Biochemist: Which surface of the target does this nanobody cover? The target is an acylphosphatase from the Parcubacteria group.

Target sequence: MRASILISGKVQGVFFRVSGLSLAQRFGLKCITKNKSDGTVQFIVGGEGINIEKFISWCNGGPPLAKVINVEVTWLNSLPKTDRSQAEK

Starting nanobody: EVQLVESGGGVVQPGGSLRLSCAASGSISNAFVSAWYRQAPGKQRELVALITANGETYSADSVKGRFTISRVNAKDTVYLQMNSLRPEDTALYYCYMLMYRRGPHRHYWGQGTLVTVSS

Backbone model:
Amino acid sequence: MRASILISGKVQGVFFRVSGLSLAQRFGLKCITKNKSDGTVQFIVGGEGINIEKFISWCNGGPPLAKVINVEVTWLNSLPKTDRSQAEK
Amino acid sequence: EVQLVESGGGVVQPGGSLRLSCAASGSISNAFVSAWYRQAPGKQRELVALITANGETYSADSVKGRFTISRVNAKDTVYLQMNSLRPEDTALYYCYMLMYRRGPHRHYWGQGTLVTVSS
């Protein structure tokens, strides 16, 4: 399964991305991340759905100095055209 | 339940060195992130250094090149080697760990160890 997770709030400059990459590794999730120019943090994760849900749960609080206002989740493997192959990219 | 106990703080002259230890009451192999934070009087808590599950390290610009975080899983201990100490490093230093044990993730904090750098 794959999900795009967009996190809003005071979330850049608090080591959100580094913490998330470490968490994803321990859950066996493939993960890419970026700080976006609008101040949000994005994660794209792929792997077992139960572990993606645990990752999303952590995103609601983030690392200690983060102030998360919103977490927007988009499940990518539900798109008709892309099928299941994208988690392996 | 995991408890974190810091030690190694004390009074030191500028330019001196200290090594802080954070002993965990349980295995730290489950830690996703281990870190040192500090809080000086009248200031907000700030990250000092962070070590990831795979051993990658990051540090604040103010301490880069002077402080080194490390982890020894066999001892369930995280260390902060502090060299070339300055008066502005005076603070209460806290150990932090993010763990999953038996359910949702947990944030663990130590009680802190005081570092005073004075001439």

Structural biologist: It covers a largely hydrophobic patch formed by the target's helical residues V18, S19, S22, L23, F27 and W58 and loop residues F15, P64 and L65. Target Q25, R26 and K54, also helical, add polar groups. Numbering runs sequentially along each chain, without an antibody scheme. All the structures and changes in binding here are computed predictions, not laboratory measurements.

Biochemist: The first trial is F32→L in CDR1. The phenylalanine lies against target L23, R26 and F27, with a backbone hydrogen bond to S22. Is the variant a stronger or weaker binder than the starting design?

Structural biologist: Weaker, by prediction. Leucine keeps those contacts except for F27. Binder A53 also loses its backbone hydrogen bond to target S22, and binder N54 its packing against Q25. In this setting, those losses may add up to a looser fit.

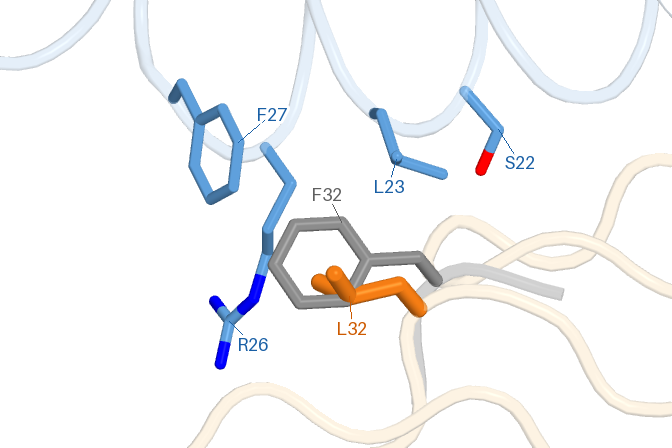
F32→L beside target S22, L23, R26 and F27, with the old side chain gray, the new one orange and target residues blue. These views use one predicted model apiece and draw its polar contacts as dashes; a bond that most other predictions lack is treated as absent in the text.

Biochemist: In CDR3, L98 rests against target W58. Does L98→F weaken or strengthen the association?

Structural biologist: It is predicted to weaken it. The ring reaches target L23 as well as W58, and binder H105 picks up target F27, but binder F32 loses F27 and N54 loses its packing against Q25. The extra bulk may unsettle its neighbours.

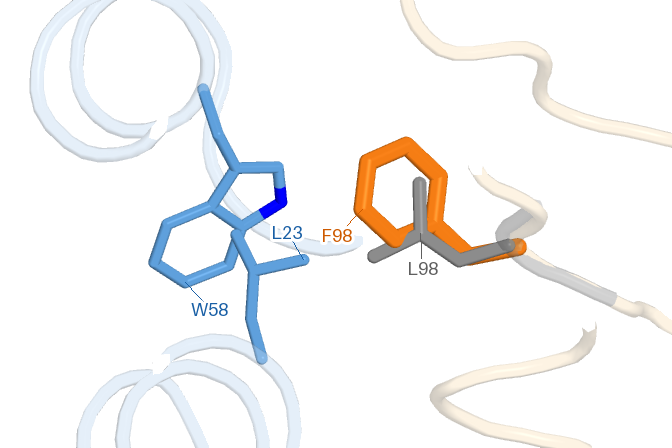
L98→F with target L23 and W58.

Biochemist: L50 in CDR2 only grazes target F15, V18 and S19, while Y100 in CDR3 leans on F27 and K54. Were the binder to carry L50→V/Y100→F, how would it fare?

Structural biologist: Likely worse than the running best, which is still the starting design. V50 meets target F15, and F100 contacts L23 and F27 but no longer K54. Neither mutation is isolated, so the cost could come from either.

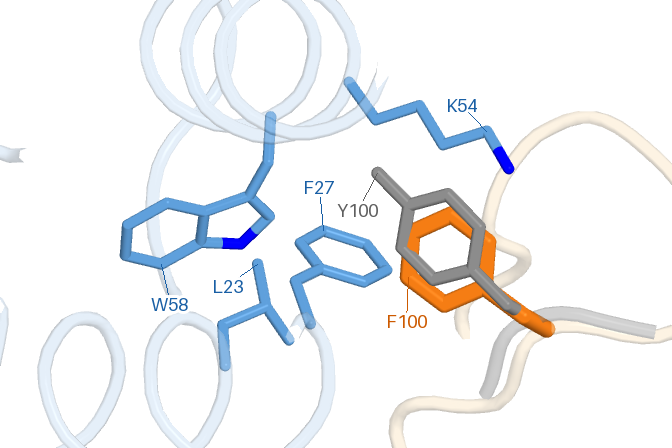
Y100→F with target L23, F27, K54 and W58.

Biochemist: A31 in CDR1 has a backbone hydrogen bond to target R26, and N54 in CDR2 touches and hydrogen-bonds to Q25. Suppose I say A31→D/N54→Y would impair recognition. True?

Structural biologist: True, and the predicted loss is large. The variant cannot be placed reliably on the target, so its contacts are unknown. Replacing Q25's small polar partner with a bulky ring could contribute, but so could the new charge.

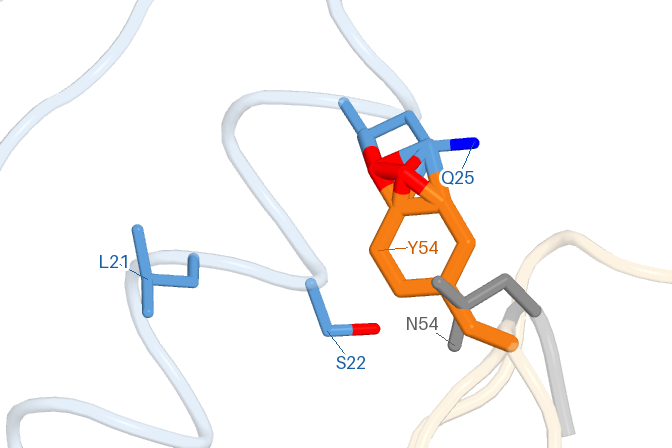
N54→Y with target L21, S22 and Q25.

Biochemist: Y58 in CDR2 covers target F15 and V18. Is the Y58→A variant stronger or weaker than the running best?

Structural biologist: Weaker, in the model. Alanine retains only F15. Binder L50 settles against F15 and V18, while binder F32 loses target F27 and A53 loses its bond to S22. A methyl group probably buries this hydrophobic spot less well than a ring.

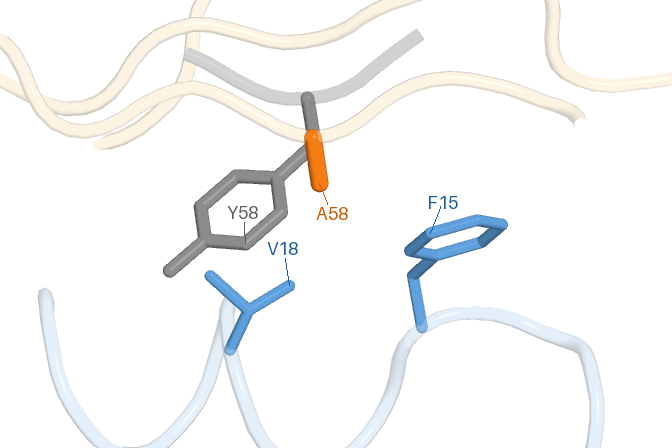
Y58→A with target F15 and V18.

Biochemist: H105 in CDR3 sits against target W58. Does H105→V weaken or strengthen the association?

Structural biologist: It strengthens the predicted association, and this variant becomes the running best. Valine contacts both L23 and W58, plausibly suiting these hydrophobic target residues better than a polar imidazole does. Nearby, binder F32 trades its packing against target R26 and F27 for S22, Y100 gains a backbone hydrogen bond to R26, and A53 loses its bond to S22.

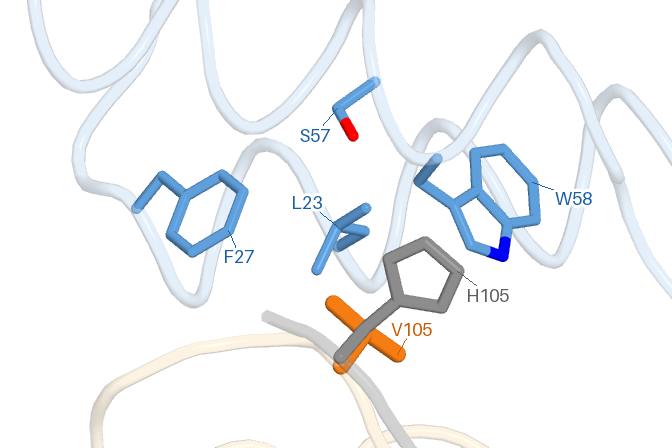
H105→V with target L23, F27, S57 and W58.

Biochemist: With V105 carried forward, binder Y100 lies along target R26 and F27, hydrogen-bonds to K54 and has that backbone bond to R26. How would Y100→D fare?

Structural biologist: Likely on par with the running best, so it is not kept. Aspartate still contacts R26 and F27 and forms salt bridges with R26 and K54, though the backbone bond goes. Binder F32 gains target R26, and V105 gains F27. The charge pairing may just offset the lost ring and the cost of stripping water from a carboxylate.

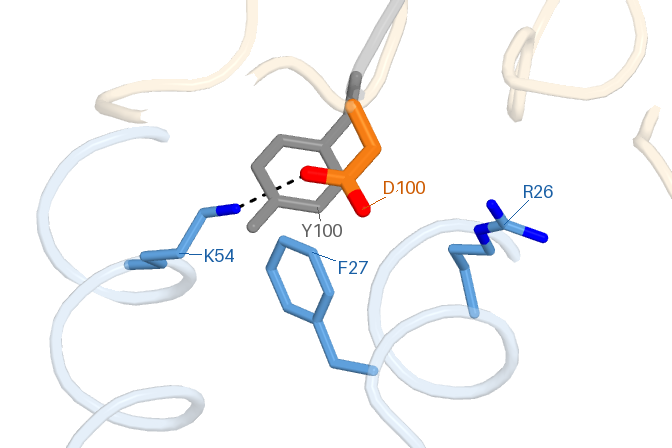
Y100→D with target R26, F27 and K54.

Biochemist: Take the same tyrosine, with the same contacts. Is it true that Y100→V would impair recognition?

Structural biologist: Not true; predicted recognition holds steady, and tyrosine stays. Valine touches target R26 and F27 without the hydrogen bonds, which suggests that neither those bonds nor the ring is essential here.

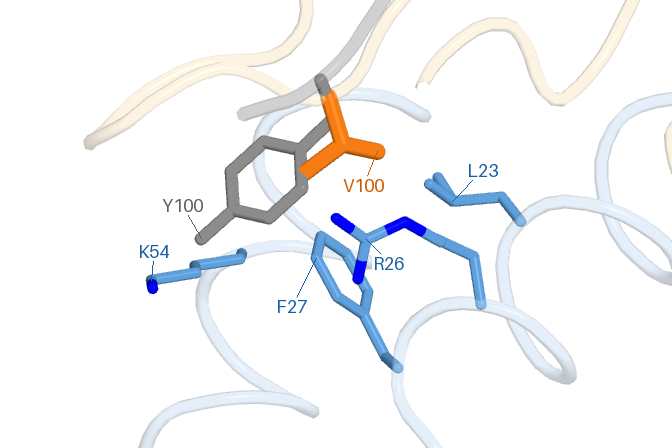
Y100→V with target L23, R26, F27 and K54.

Biochemist: H107 in CDR3 just brushes target W58 and G62. Does H107→N give a stronger or weaker binder?

Structural biologist: Neither; it is computed to be about level, and is not carried forward. Asparagine makes no lasting target contact. Binder F32 loses its hydrogen bond to target S22, and T52 its contact there, apparently at little cost. Position 107 seems peripheral.

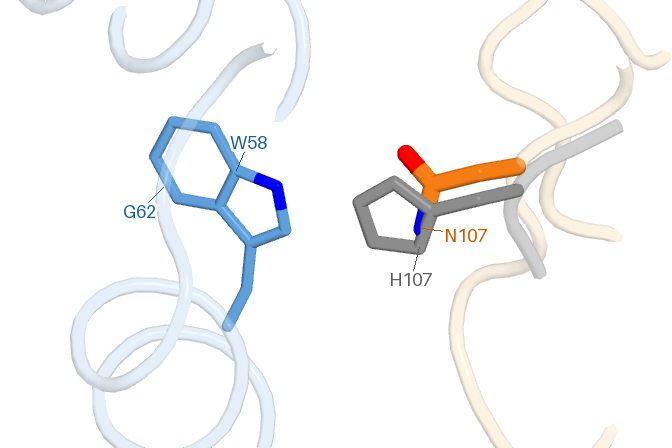
H107→N with target W58 and G62.

Biochemist: V33 in CDR1 nestles against target S19. Does V33→S weaken or strengthen the association?

Structural biologist: It weakens it greatly, in the prediction. Serine has no stable contact with the target. Binder N30 and Y100 lose hydrogen bonds to target R26, while F32 shifts from S22 back to R26 and F27, and A53 regains its bond to S22. Valine's branched, nonpolar shape probably fills a space that helps seat the surrounding loops.

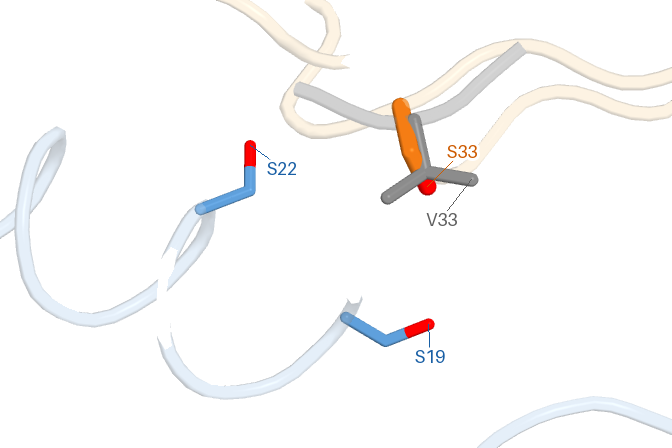
V33→S with target S19 and S22.

Biochemist: S29 in CDR1 now scarcely reaches target R26. Were the binder to carry S29→T, how would it do?

Structural biologist: About as well as the running best, by prediction, so serine remains. Threonine is similarly marginal to R26, and its extra methyl presumably finds nothing to bury.

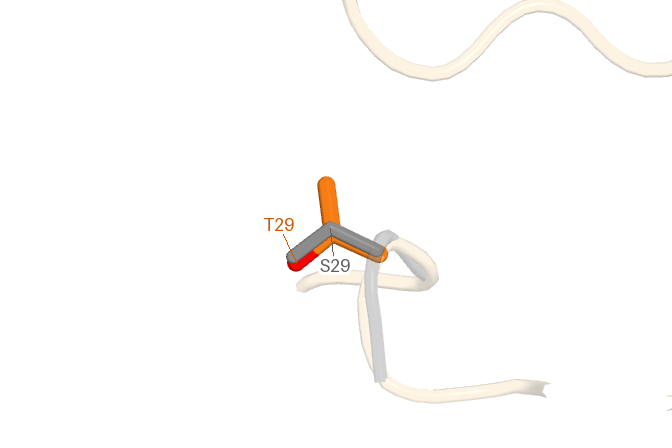
S29→T, with no target residue close enough to be drawn.

Biochemist: Binder F32 now contacts target S22 and L23, with a backbone bond to S22, and L50 lies against F15 and V18. I propose that F32→Y/L50→D would impair recognition. True?

Structural biologist: True; recognition is expected to suffer badly, and no dependable bound arrangement emerges. A carboxylate beside hydrophobic F15 and V18 is a reasonable suspect, but its effect cannot be separated from that of the added hydroxyl at position 32.

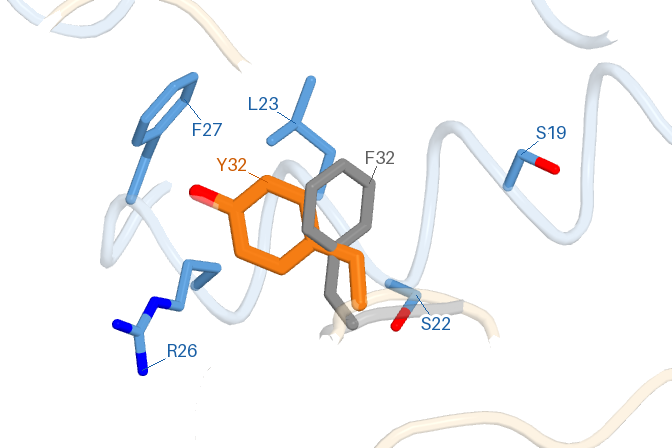
F32→Y laid onto the earlier design's pose, with target S19, S22, L23, R26 and F27.

Biochemist: Back to binder L98, still against target W58. Is the L98→W variant stronger or weaker?

Structural biologist: Weaker, as modelled. Tryptophan spreads over target W58, G62, P63 and P64, but binder V105 loses W58. Both aromatic replacements at position 98 touch more of the target yet fare worse, which points to crowding.

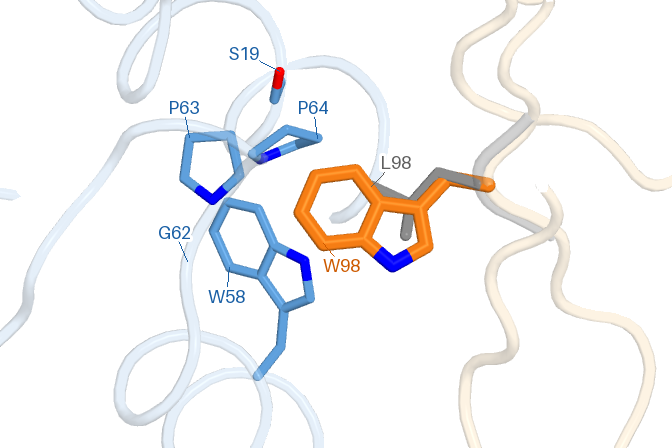
L98→W with target S19, W58, G62, P63 and P64.

Biochemist: In CDR2, T52 touches target S22, and Y58 covers F15 and V18. Does T52→R/Y58→D weaken or strengthen the association?

Structural biologist: The prediction is a large weakening. Arginine contacts V18 and S22 and hydrogen-bonds to S22, while aspartate keeps only F15. Binder V33 loses target S19, and F32 gains R26 but loses its bond to S22. Charges probably sit poorly on this nonpolar surface, though either mutation could be responsible.

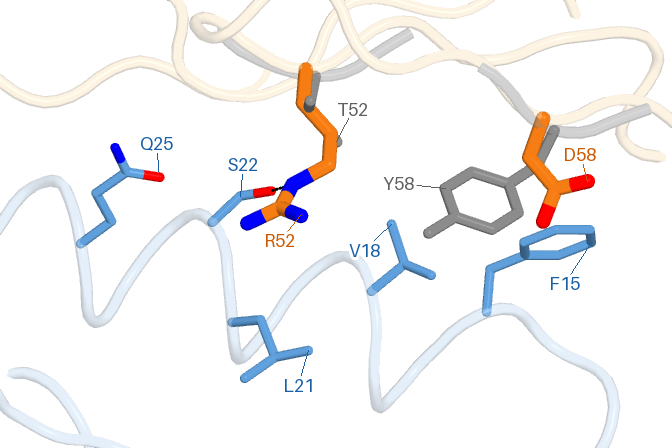
T52→R/Y58→D with target F15, V18, L21, S22 and Q25.

Biochemist: Binder L50 and Y58 share target F15 and V18. How would L50→A/Y58→F fare against the running best?

Structural biologist: Likely worse. F58 keeps both partners, whereas A50 reaches only F15. That hints at a cost of shortening residue 50, but the missing tyrosine hydroxyl could also matter.

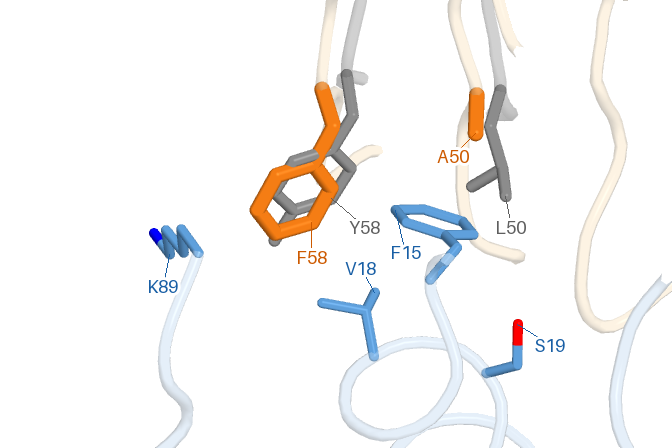
L50→A/Y58→F with target F15, V18, S19 and K89.

Biochemist: Now F32→L comes up with V105 present, where the phenylalanine touches target S22 and L23 and has its backbone bond to S22. Would it be true to say this impairs recognition?

Structural biologist: Not true; predicted recognition improves, making F32→L/H105→V the running best. Leucine contacts target L23 and R26, without the S22 bond. Binder T52 loses S22 and V105 loses W58, so the contacts do not readily explain the gain. Still, the mutation that hurt alongside H105 helps alongside V105, perhaps because the ring has already left target F27 and has less to lose.

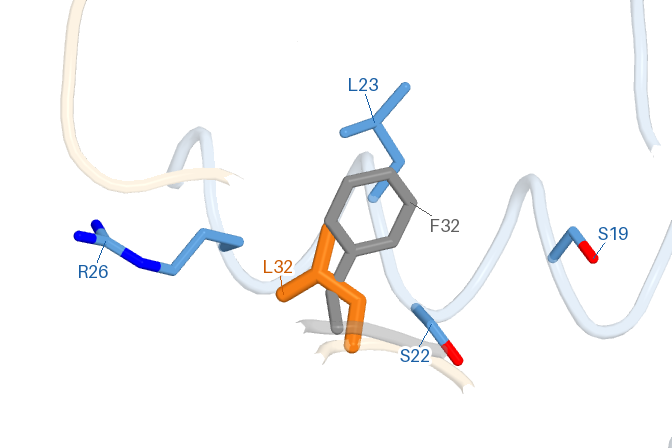
F32→L with target S19, S22, L23 and R26.

Biochemist: Binder L32 thus sits against target L23 and R26, while H107 skims W58 and G62. Is the L32→I/H107→N variant stronger or weaker?

Structural biologist: Stronger, by prediction, and both mutations are kept. Isoleucine adds target S22 to L23 and R26, N107 has no persistent contact, and binder L98 gains a steady hold on W58. Since H107→N alone was neutral earlier, isoleucine's shape is the likelier cause, but this trial does not isolate it.

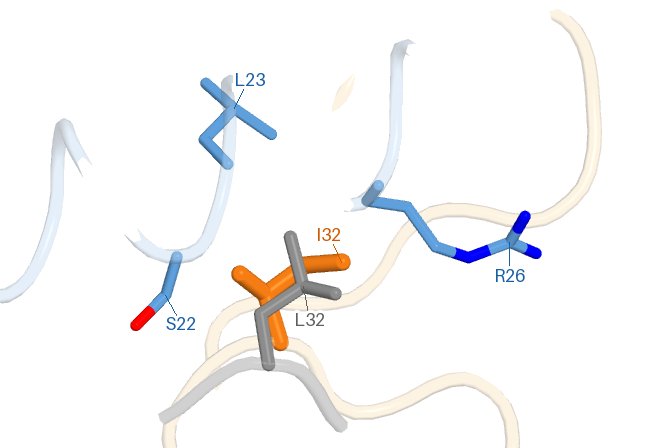
L32→I with target S22, L23 and R26.

Biochemist: Which design comes out best overall?

Structural biologist: The one carrying F32→I/H105→V/H107→N. It is predicted to bind far better than the start, with a confidently modelled interface.

Its sequence is: EVQLVESGGGVVQPGGSLRLSCAASGSISNAIVSAWYRQAPGKQRELVALITANGETYSADSVKGRFTISRVNAKDTVYLQMNSLRPEDTALYYCYMLMYRRGPVRNYWGQGTLVTVSS

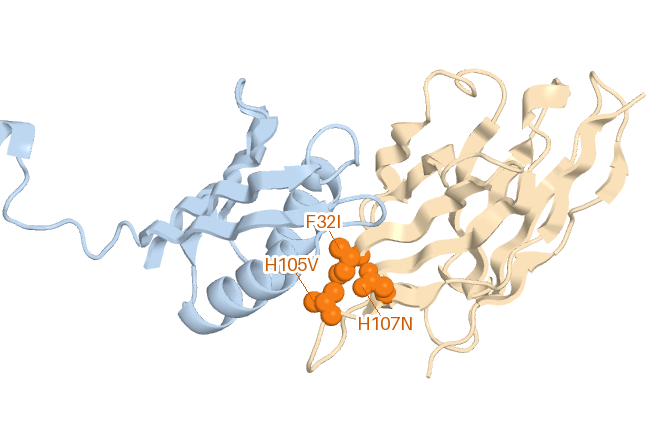
The whole final complex, with the target pale blue, the binder pale orange and the side chains of F32→I/H105→V/H107→N as orange spheres.

Biochemist: So what does this target want from a binder?

Structural biologist: The predictions favor compact aliphatic side chains against its helices: binder I32 on target S22, L23 and R26, V33 on S19, L98 on W58, and V105 on L23 and F27. These choices interact, since the gains at position 32 appear with V105 already in place.

Around them, the favored design keeps aromatic Y58 over target F15 and V18, leucine at binder position 50, and N54 hydrogen-bonded to target Q25, although positions 50 and 54 change only in paired mutations. The binder's framework contributes too, with L47 on target F15, Y37 on P64 and L65, and W109 joining CDR3's Y96 on P64; none of these is varied. Binder positions 29 and 107 tolerate the replacements tried, and position 100 accepts tyrosine, aspartate or valine.

The predictions argue against aromatic bulk at binder position 98, serine at 33, alanine at 58 and, less certainly, charges facing target F15 and V18. They favor nonpolar side chains sized to fit over larger ones that merely reach more of the target.